The target is 30S ribosomal protein S20 from the Parcubacteria group.

Target sequence: MAEKSSHKGAKTRGLSGSKTEVSIKGNRRLDASNSKVAREVERSSGEKSLAKAIRRLNTQANKKKELLVPTPNLDKAKEVAEKVTKGKILIQNLSRTQRRFVK

Starting minibinder sequence: SSEYERELRSLVTPEAWEELRRIGDAERMRAAIRRWWRRNRGGGSSSSSSSSGLDEWDLNYIAYTAEQWLAALAA

Backbone model:
Amino acid sequence: MAEKSSHKGAKTRGLSGSKTEVSIKGNRRLDASNSKVAREVERSSGEKSLAKAIRRLNTQANKKKELLVPTPNLDKAKEVAEKVTKGKILIQNLSRTQRRFVK
Amino acid sequence: SSEYERELRSLVTPEAWEELRRIGDAERMRAAIRRWWRRNRGGGSSSSSSSSGLDEWDLNYIAYTAEQWLAALAA
């Protein structure tokens, strides 16, 4: 499934002054960040895809971290995040009506 | 003994707490928190620096905390 205009809008909504496609180490790109927050949008429920998104967030040591996923994927995303990181990540659905948190 | 109640009370003003504690619905809770946040983020004395105020990540963390508190009450 192609990641299109809805994915692009999800990257920056609510992130004041954000940049998209932010170059990070390892020739990878982070979906979006501003000075305080790093964000990834991941539509896939695949554990490998989720883990890669979370690892991209983890390159941003001095920022609060947010992962946006479709509503059905919230619990899976939390499970994957708990395996991949000890750091805090706020996980929300794309409409931002539901959330999970990893400490 | 709700750690989420204690956390929520520490994150918001006492006035906001009194309003929020009467809300039993997660969506209404989120809306009330957002309204409170909008009223309080733009305080005139420090409006030029987002590092001194609550950003939207903080708003959503407060919403998460409130949702967990509501879930604990329903259990």

All structures and binding effects here are computed predictions, not measurements.

## Trial 1: S51Q and Y61K

Here is what S51Q and Y61K do to this binder: they sharply lower its predicted affinity. In the starting design, binder Tyr61 in helix 4 rests against target Phe101, while the loop residue Ser51 makes no lasting contact. The variant cannot be placed reliably on the target. A lysine may be a poor partner for the phenyl ring, though the two mutations are not tested separately. The starting design remains the running best.

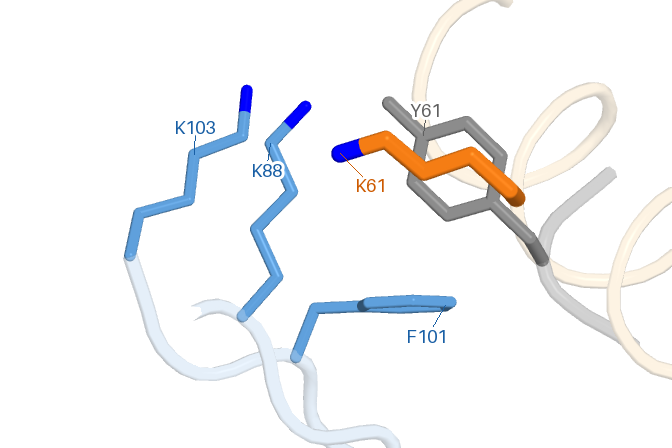
Y61K, with the old side chain in gray, the new one in orange, and target Lys88, Phe101 and Lys103 in blue. These views use one predicted model apiece and draw its polar contacts as dashes; the text goes by what most predictions agree on, which may be fewer bonds.

## Trial 2: E56N, N60L and A63S

Together, E56N, N60L and A63S make predicted binding weaker. All three lie in binder helix 4. Position 56 loses its faint contact with target Gly14 and Arg96, Leu60 meets target Arg99 where Asn60 met Gln92, and Ser63 gives up the packing that Ala63 had against Arg99.

The binder also shifts. Its Glu7 and Tyr61 reach target Lys88, but its Trp57 leaves target Val37 and its Tyr64 leaves Arg99. The new contacts apparently do not repay the lost ones, and none of the mutations is kept.

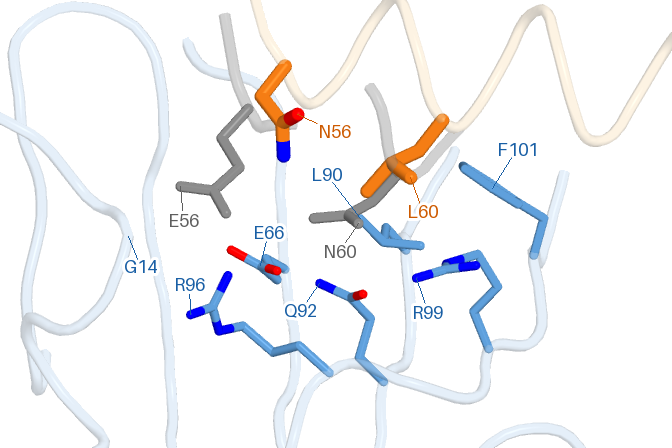
N60L and E56N, with target residues including Gly14, Gln92, Arg96 and Arg99.

## Trial 3: Y61M

Under Y61M, the binder's predicted affinity moves steeply downward. Binder Tyr61 lies against target Phe101, and with methionine in its place no dependable bound arrangement emerges. This suggests that, among these neighbours, a flexible hydrophobic chain cannot stand in for the ring. Tyr61 stays.

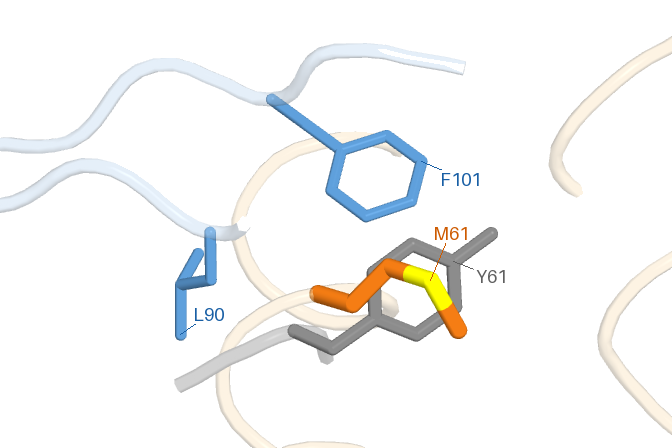
Y61M beside target Leu90 and Phe101.

## Trial 4: Y64K

The Y64K variant's predicted affinity sinks far below the running best. Binder Tyr64, in helix 4, lies across target Arg99, Arg100 and Phe101, whereas the lysine variant has no trustworthy position on the target. Removing the ring and bringing a positive charge toward the arginines could both be costly. The mutation is dropped.

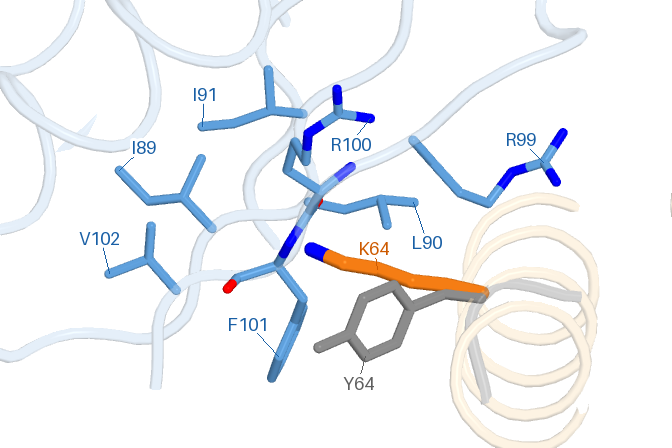
Y64K laid onto the earlier design's pose, with target residues including Arg99, Arg100 and Phe101.

## Trial 5: Y64A

Modelling suggests that, upon Y64A, the binder loses much of its affinity. Binder Tyr64 again gives up its ring against target Arg99, Arg100 and Phe101, and again no convincing complex results. Alanine adds no charge, so the loss of the ring seems enough to unsettle this version of the interface. The starting design still leads.

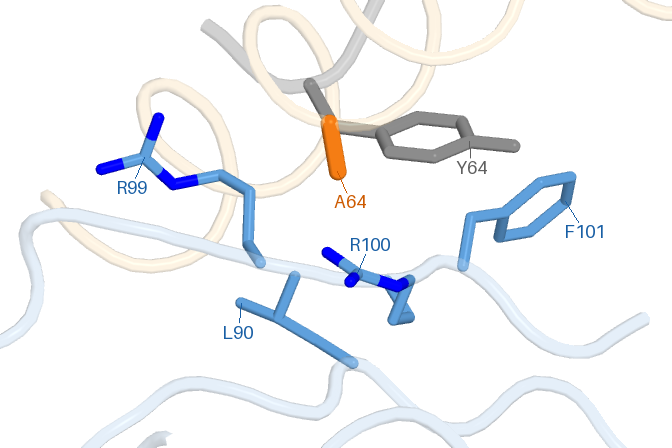
Y64A with target Leu90, Arg99, Arg100 and Phe101.

## Trial 6: S50Y, G53Y and D55W

Relative to the running best, the variant with S50Y, G53Y and D55W is predicted to bind far worse. In the original binder loop, Ser50 has no steady partner, Gly53 grazes target Lys36, and Asp55 forms a salt bridge with target Lys64. The variant finds no reliable fit. The missing charge is a plausible cause, but so is crowding a flexible loop with large rings. All three are discarded.

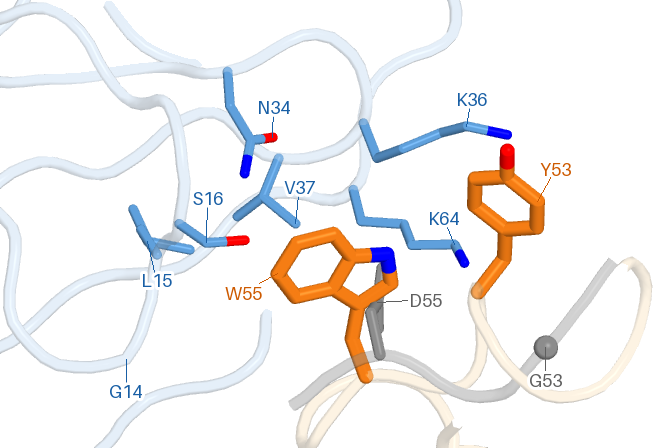
D55W and G53Y, with target residues including Lys36, Val37 and Lys64.

## Trial 7: S50L, S51Y and E56R

The predicted effect of S50L, S51Y and E56R on this binder is a large drop in affinity. Binder Ser50 and Ser51 have no lasting hold on the target, and Glu56 only brushes target Gly14 and Arg96. The variant's placement is uncertain. Reversing a charge near Arg96 may create repulsion, though the loop mutations could also contribute. None is carried forward.

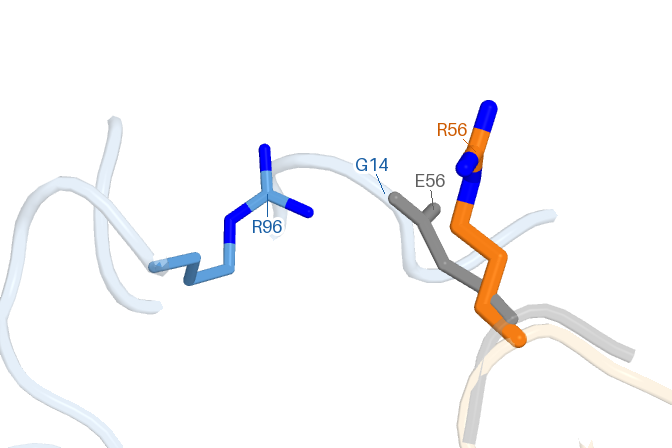
E56R with target Gly14 and Arg96.

## Trial 8: A63T

A63T makes predicted binding stronger. Binder position 63, in helix 4, sits against target Arg99 both before and after, and the larger, branched threonine may fit the arginine's long side chain more snugly. A close approach of like charges, between binder Arg30 and target Arg99, also disappears, which could help. This variant becomes the running best.

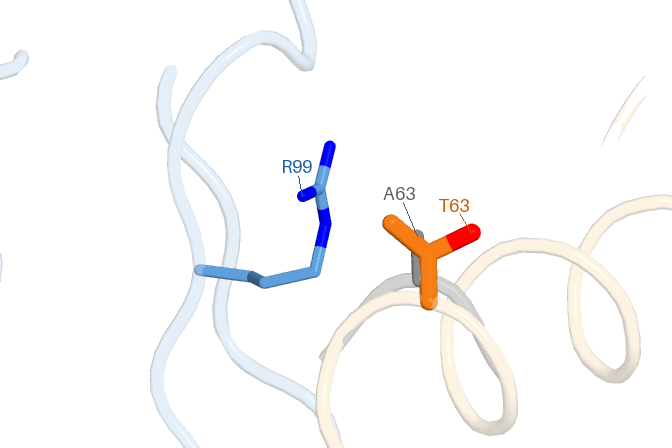
A63T beside target Arg99.

## Trial 9: E18A, T63E and L73A

Under E18A, T63E and L73A, computed affinity moves far downward. Of the binder residues replaced, only Thr63 steadily touches the target, at Arg99. Glutamate might be expected to pair with that arginine, yet no credible complex forms. The site may prefer a compact side chain, or losing Glu18 in helix 2 and Leu73 in helix 4 may disturb the binder itself. The A63T design is retained.

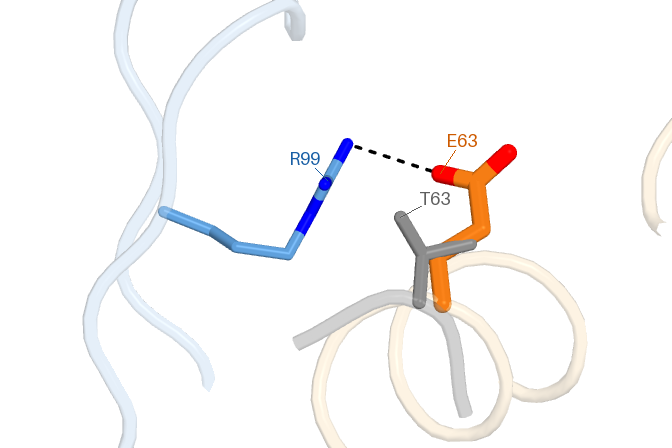
T63E beside target Arg99.

## Trial 10: S2N, Y61M and Y64A

With S2N, Y61M and Y64A, predicted affinity rises above the running best. Binder Met61 keeps the contact with target Phe101, and Ala64 still meets Arg99, Arg100 and Phe101. Binder Asn60 now also reaches target Leu90, and binder Gln68 gains a hydrogen bond to the Phe101 backbone, although binder Arg30 is back near Arg99. Loop position 2 has no steady contact in either form.

Y61M and Y64A were each very damaging alone in the starting design. Replacing both tyrosines may let helix 4 settle in a way that replacing just one does not, but Thr63 and Asn2 are now present too, so the credit cannot be assigned. All three mutations join A63T in the running best.

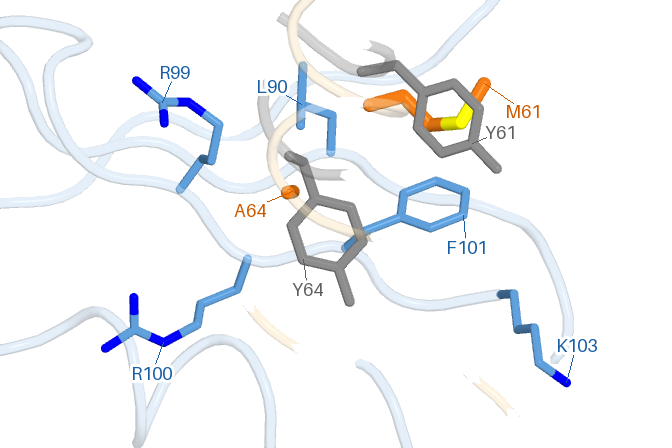
Y64A and Y61M, with target Leu90, Arg99, Arg100, Phe101 and Lys103.

## Trial 11: Q68F

Modelling suggests that Q68F costs the binder a great deal of affinity. In helix 4, binder Phe68 leans on target Arg100 and Phe101 but cannot make glutamine's hydrogen bond to the Phe101 backbone. Binder Tyr4 and Met61 gain contacts, while Trp57, Ala64 and Glu67 lose their packing against target Phe101, Arg100 and Arg99, respectively. The ring seems a poor trade for a polar link that helps seat the helix. Gln68 stays.

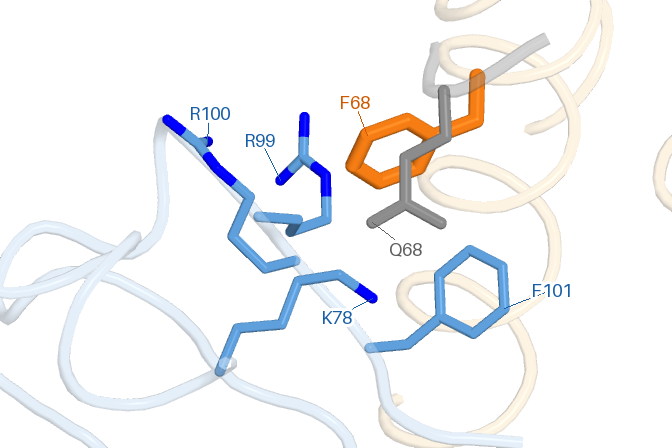
Q68F with target Lys78, Arg99, Arg100 and Phe101.

## Trial 12: S51A

Relative to the running best, S51A is predicted to bind about the same. Neither serine nor alanine at this binder loop position holds on to the target, so the hydroxyl appears dispensable. The mutation is not adopted.

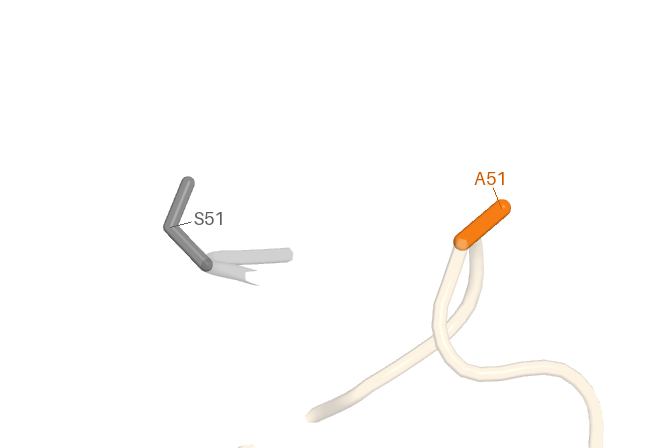
S51A, with the old binder laid onto the new pose and no target residue near enough to draw.

## Trial 13: D55G

Here is what D55G does to this binder: it greatly lowers predicted affinity. Glycine cannot make binder Asp55's salt bridge to target Lys64, and the variant has no well-defined bound position. This single mutation shows that the position matters in the model, probably through its charge, though glycine may also loosen the loop. Asp55 is kept.

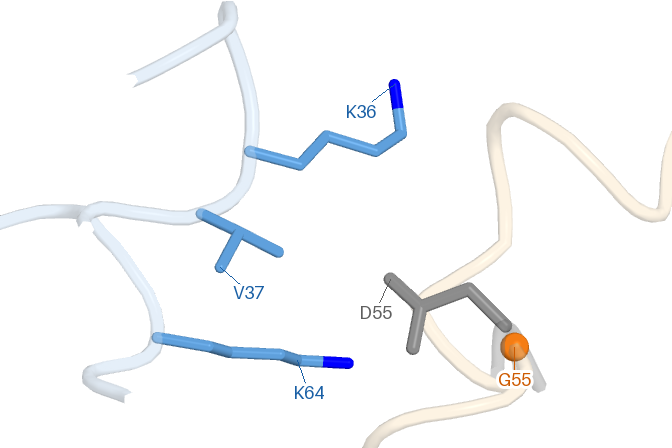
D55G with target Lys36, Val37 and Lys64.

## Trial 14: S51D, M61Y and E67Q

S51D, M61Y and E67Q make modelled binding much weaker. Beforehand, binder Ser51 has no steady partner, Met61 touches target Phe101, and Glu67 lies along target Arg99 and forms a salt bridge with it. Afterwards, no reliable complex is found. Glutamine removes the pairing charge, and Tyr61 alongside Ala64 recreates the combination of trial 5, so either could be responsible. The running best is unchanged.

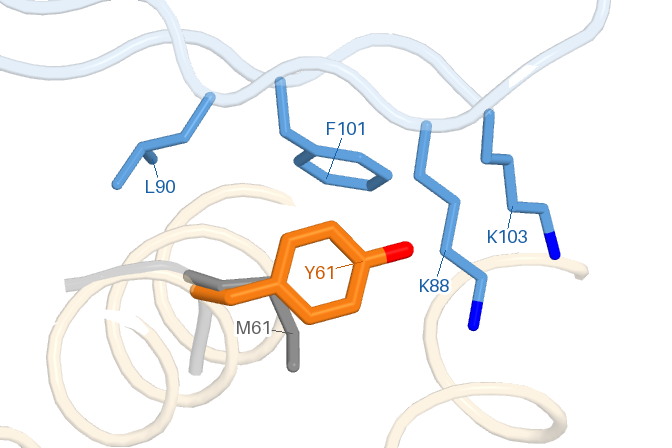
M61Y with target Lys88, Leu90, Phe101 and Lys103.

## Trial 15: N60W

Under N60W, predicted affinity falls a long way. Binder Asn60 fits against target Leu90 and Gln92, while the tryptophan variant cannot be positioned with confidence. The indole is probably too large for this space. Asn60 stays.

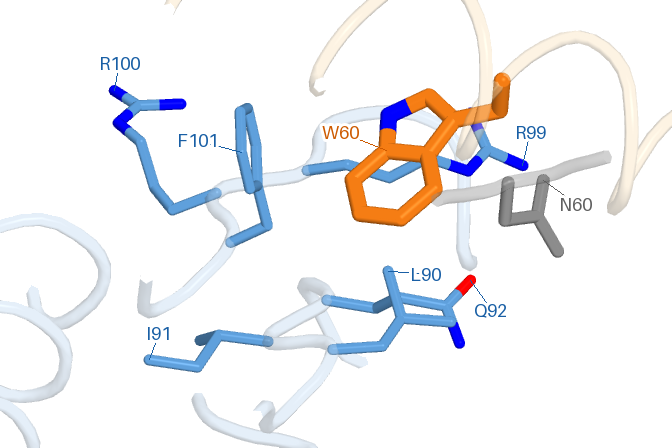
N60W, with target residues including Leu90, Gln92 and Arg99.

## Trial 16: M61A

The M61A variant's predicted affinity stays about level with the running best. Binder Ala61 still touches target Phe101, and binder Tyr4 gains a hydrogen bond to target Lys78. In this background, with alanine at binder position 64, a long side chain at 61 seems unnecessary. With no clear gain, Met61 is retained.

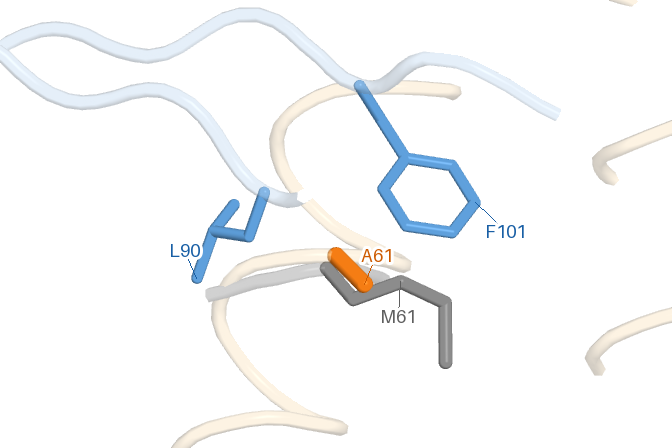
M61A beside target Leu90 and Phe101.

## Trial 17: W57Y

Modelling suggests that, upon W57Y, the binder roughly retains its affinity. Binder Trp57, in helix 4, covers target Val37, Lys64, Leu90 and Phe101 and hydrogen-bonds to the Lys65 backbone. Tyrosine keeps all of this except Phe101, and adds packing against target Lys65 and Glu66 and a hydrogen bond to the Leu90 backbone. Elsewhere, binder Glu67 loses its packing against target Arg99. Gains and losses appear to balance, and Trp57 stays.

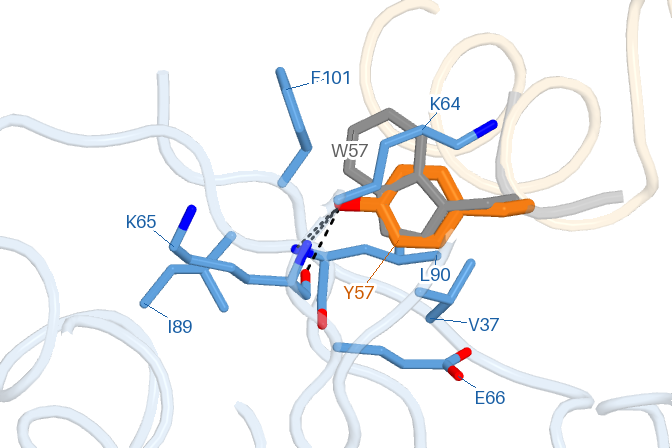
W57Y, with target residues including Val37, Lys64, Lys65, Glu66 and Leu90.

## Trial 18: G44S and T65I

Relative to the running best, the variant with G44S and T65I is predicted to bind better. In binder helix 4, Thr65 only skims target Phe101, whereas Ile65 packs against it. Loop position 44 has no steady contact before or after. Extra hydrophobic contact with the ring is the likelier explanation, although T65I is not tested alone. Both mutations are carried forward.

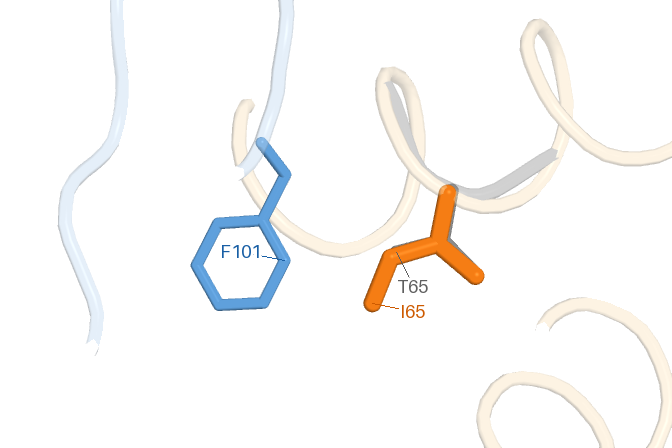
T65I beside target Phe101.

## Trial 19: A64Y

The computed effect of A64Y on this binder is a large loss of affinity. Binder Tyr64 touches target Arg99, Arg100 and Phe101 just as alanine does, but binder Ile65 loses its packing against Phe101 and Gln68 loses its hydrogen bond to that residue's backbone. The ring that the starting design depended on now seems to hold its neighbours away from the target. Met61 with Tyr64 also fared badly in trial 3. Ala64 is kept.

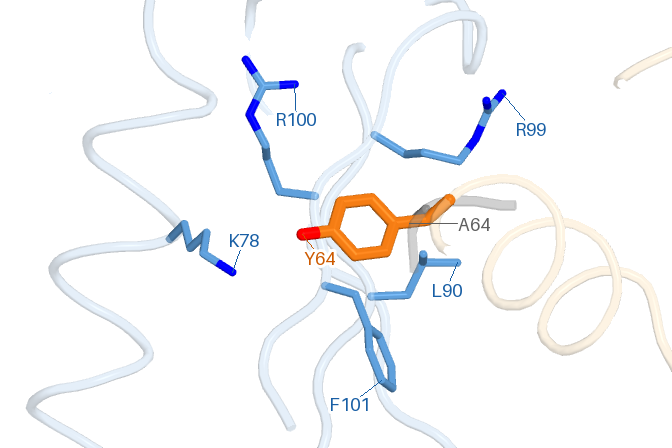
A64Y with target Lys78, Leu90, Arg99, Arg100 and Phe101.

## The overall best

The best design is that of trial 18, carrying S2N, G44S, Y61M, A63T, Y64A and T65I. It is predicted to bind far better than the starting design, and its interface is modelled with confidence.

Final sequence: SNEYERELRSLVTPEAWEELRRIGDAERMRAAIRRWWRRNRGGSSSSSSSSSGLDEWDLNMITAIAEQWLAALAA

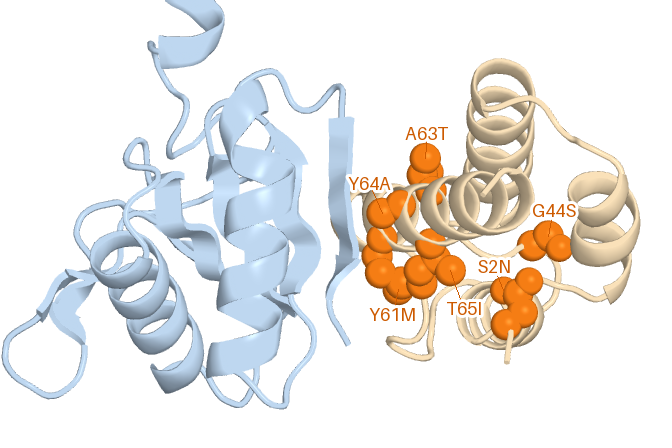
The final complex, with the target in pale blue, the binder in pale orange, and side chains that differ from the start as orange spheres.

## What this target wants

The predictions favor a binder helix that covers target Leu90 and Phe101, with acidic residues meeting the surrounding positive charges. Binder position 57 suits an aromatic side chain that can also hydrogen-bond to the target backbone, either tryptophan or tyrosine. Binder Asp55 and Asp58 pair with target Lys64, Glu67 with target Arg99, and Glu7 with target Lys103. Of these acids, only Asp55 is tested alone, and replacing it is very costly.

Along target Arg99 to Phe101, the favored binder has threonine at 63, alanine at 64, methionine or alanine at 61, a hydrophobic isoleucine at 65, and glutamine at 68 to reach the backbone. Positions 61 and 64 are best chosen together: tyrosine at both is workable, the best designs have it at neither, and every variant with just one fares far worse.

The predictions argue against bulky rings at binder positions 60 and 68, and against lysine at 64. Less certainly, since other mutations came with them, they also disfavor positive charges at 56 and 61, glutamate at 63, and large residues in the loop before helix 4.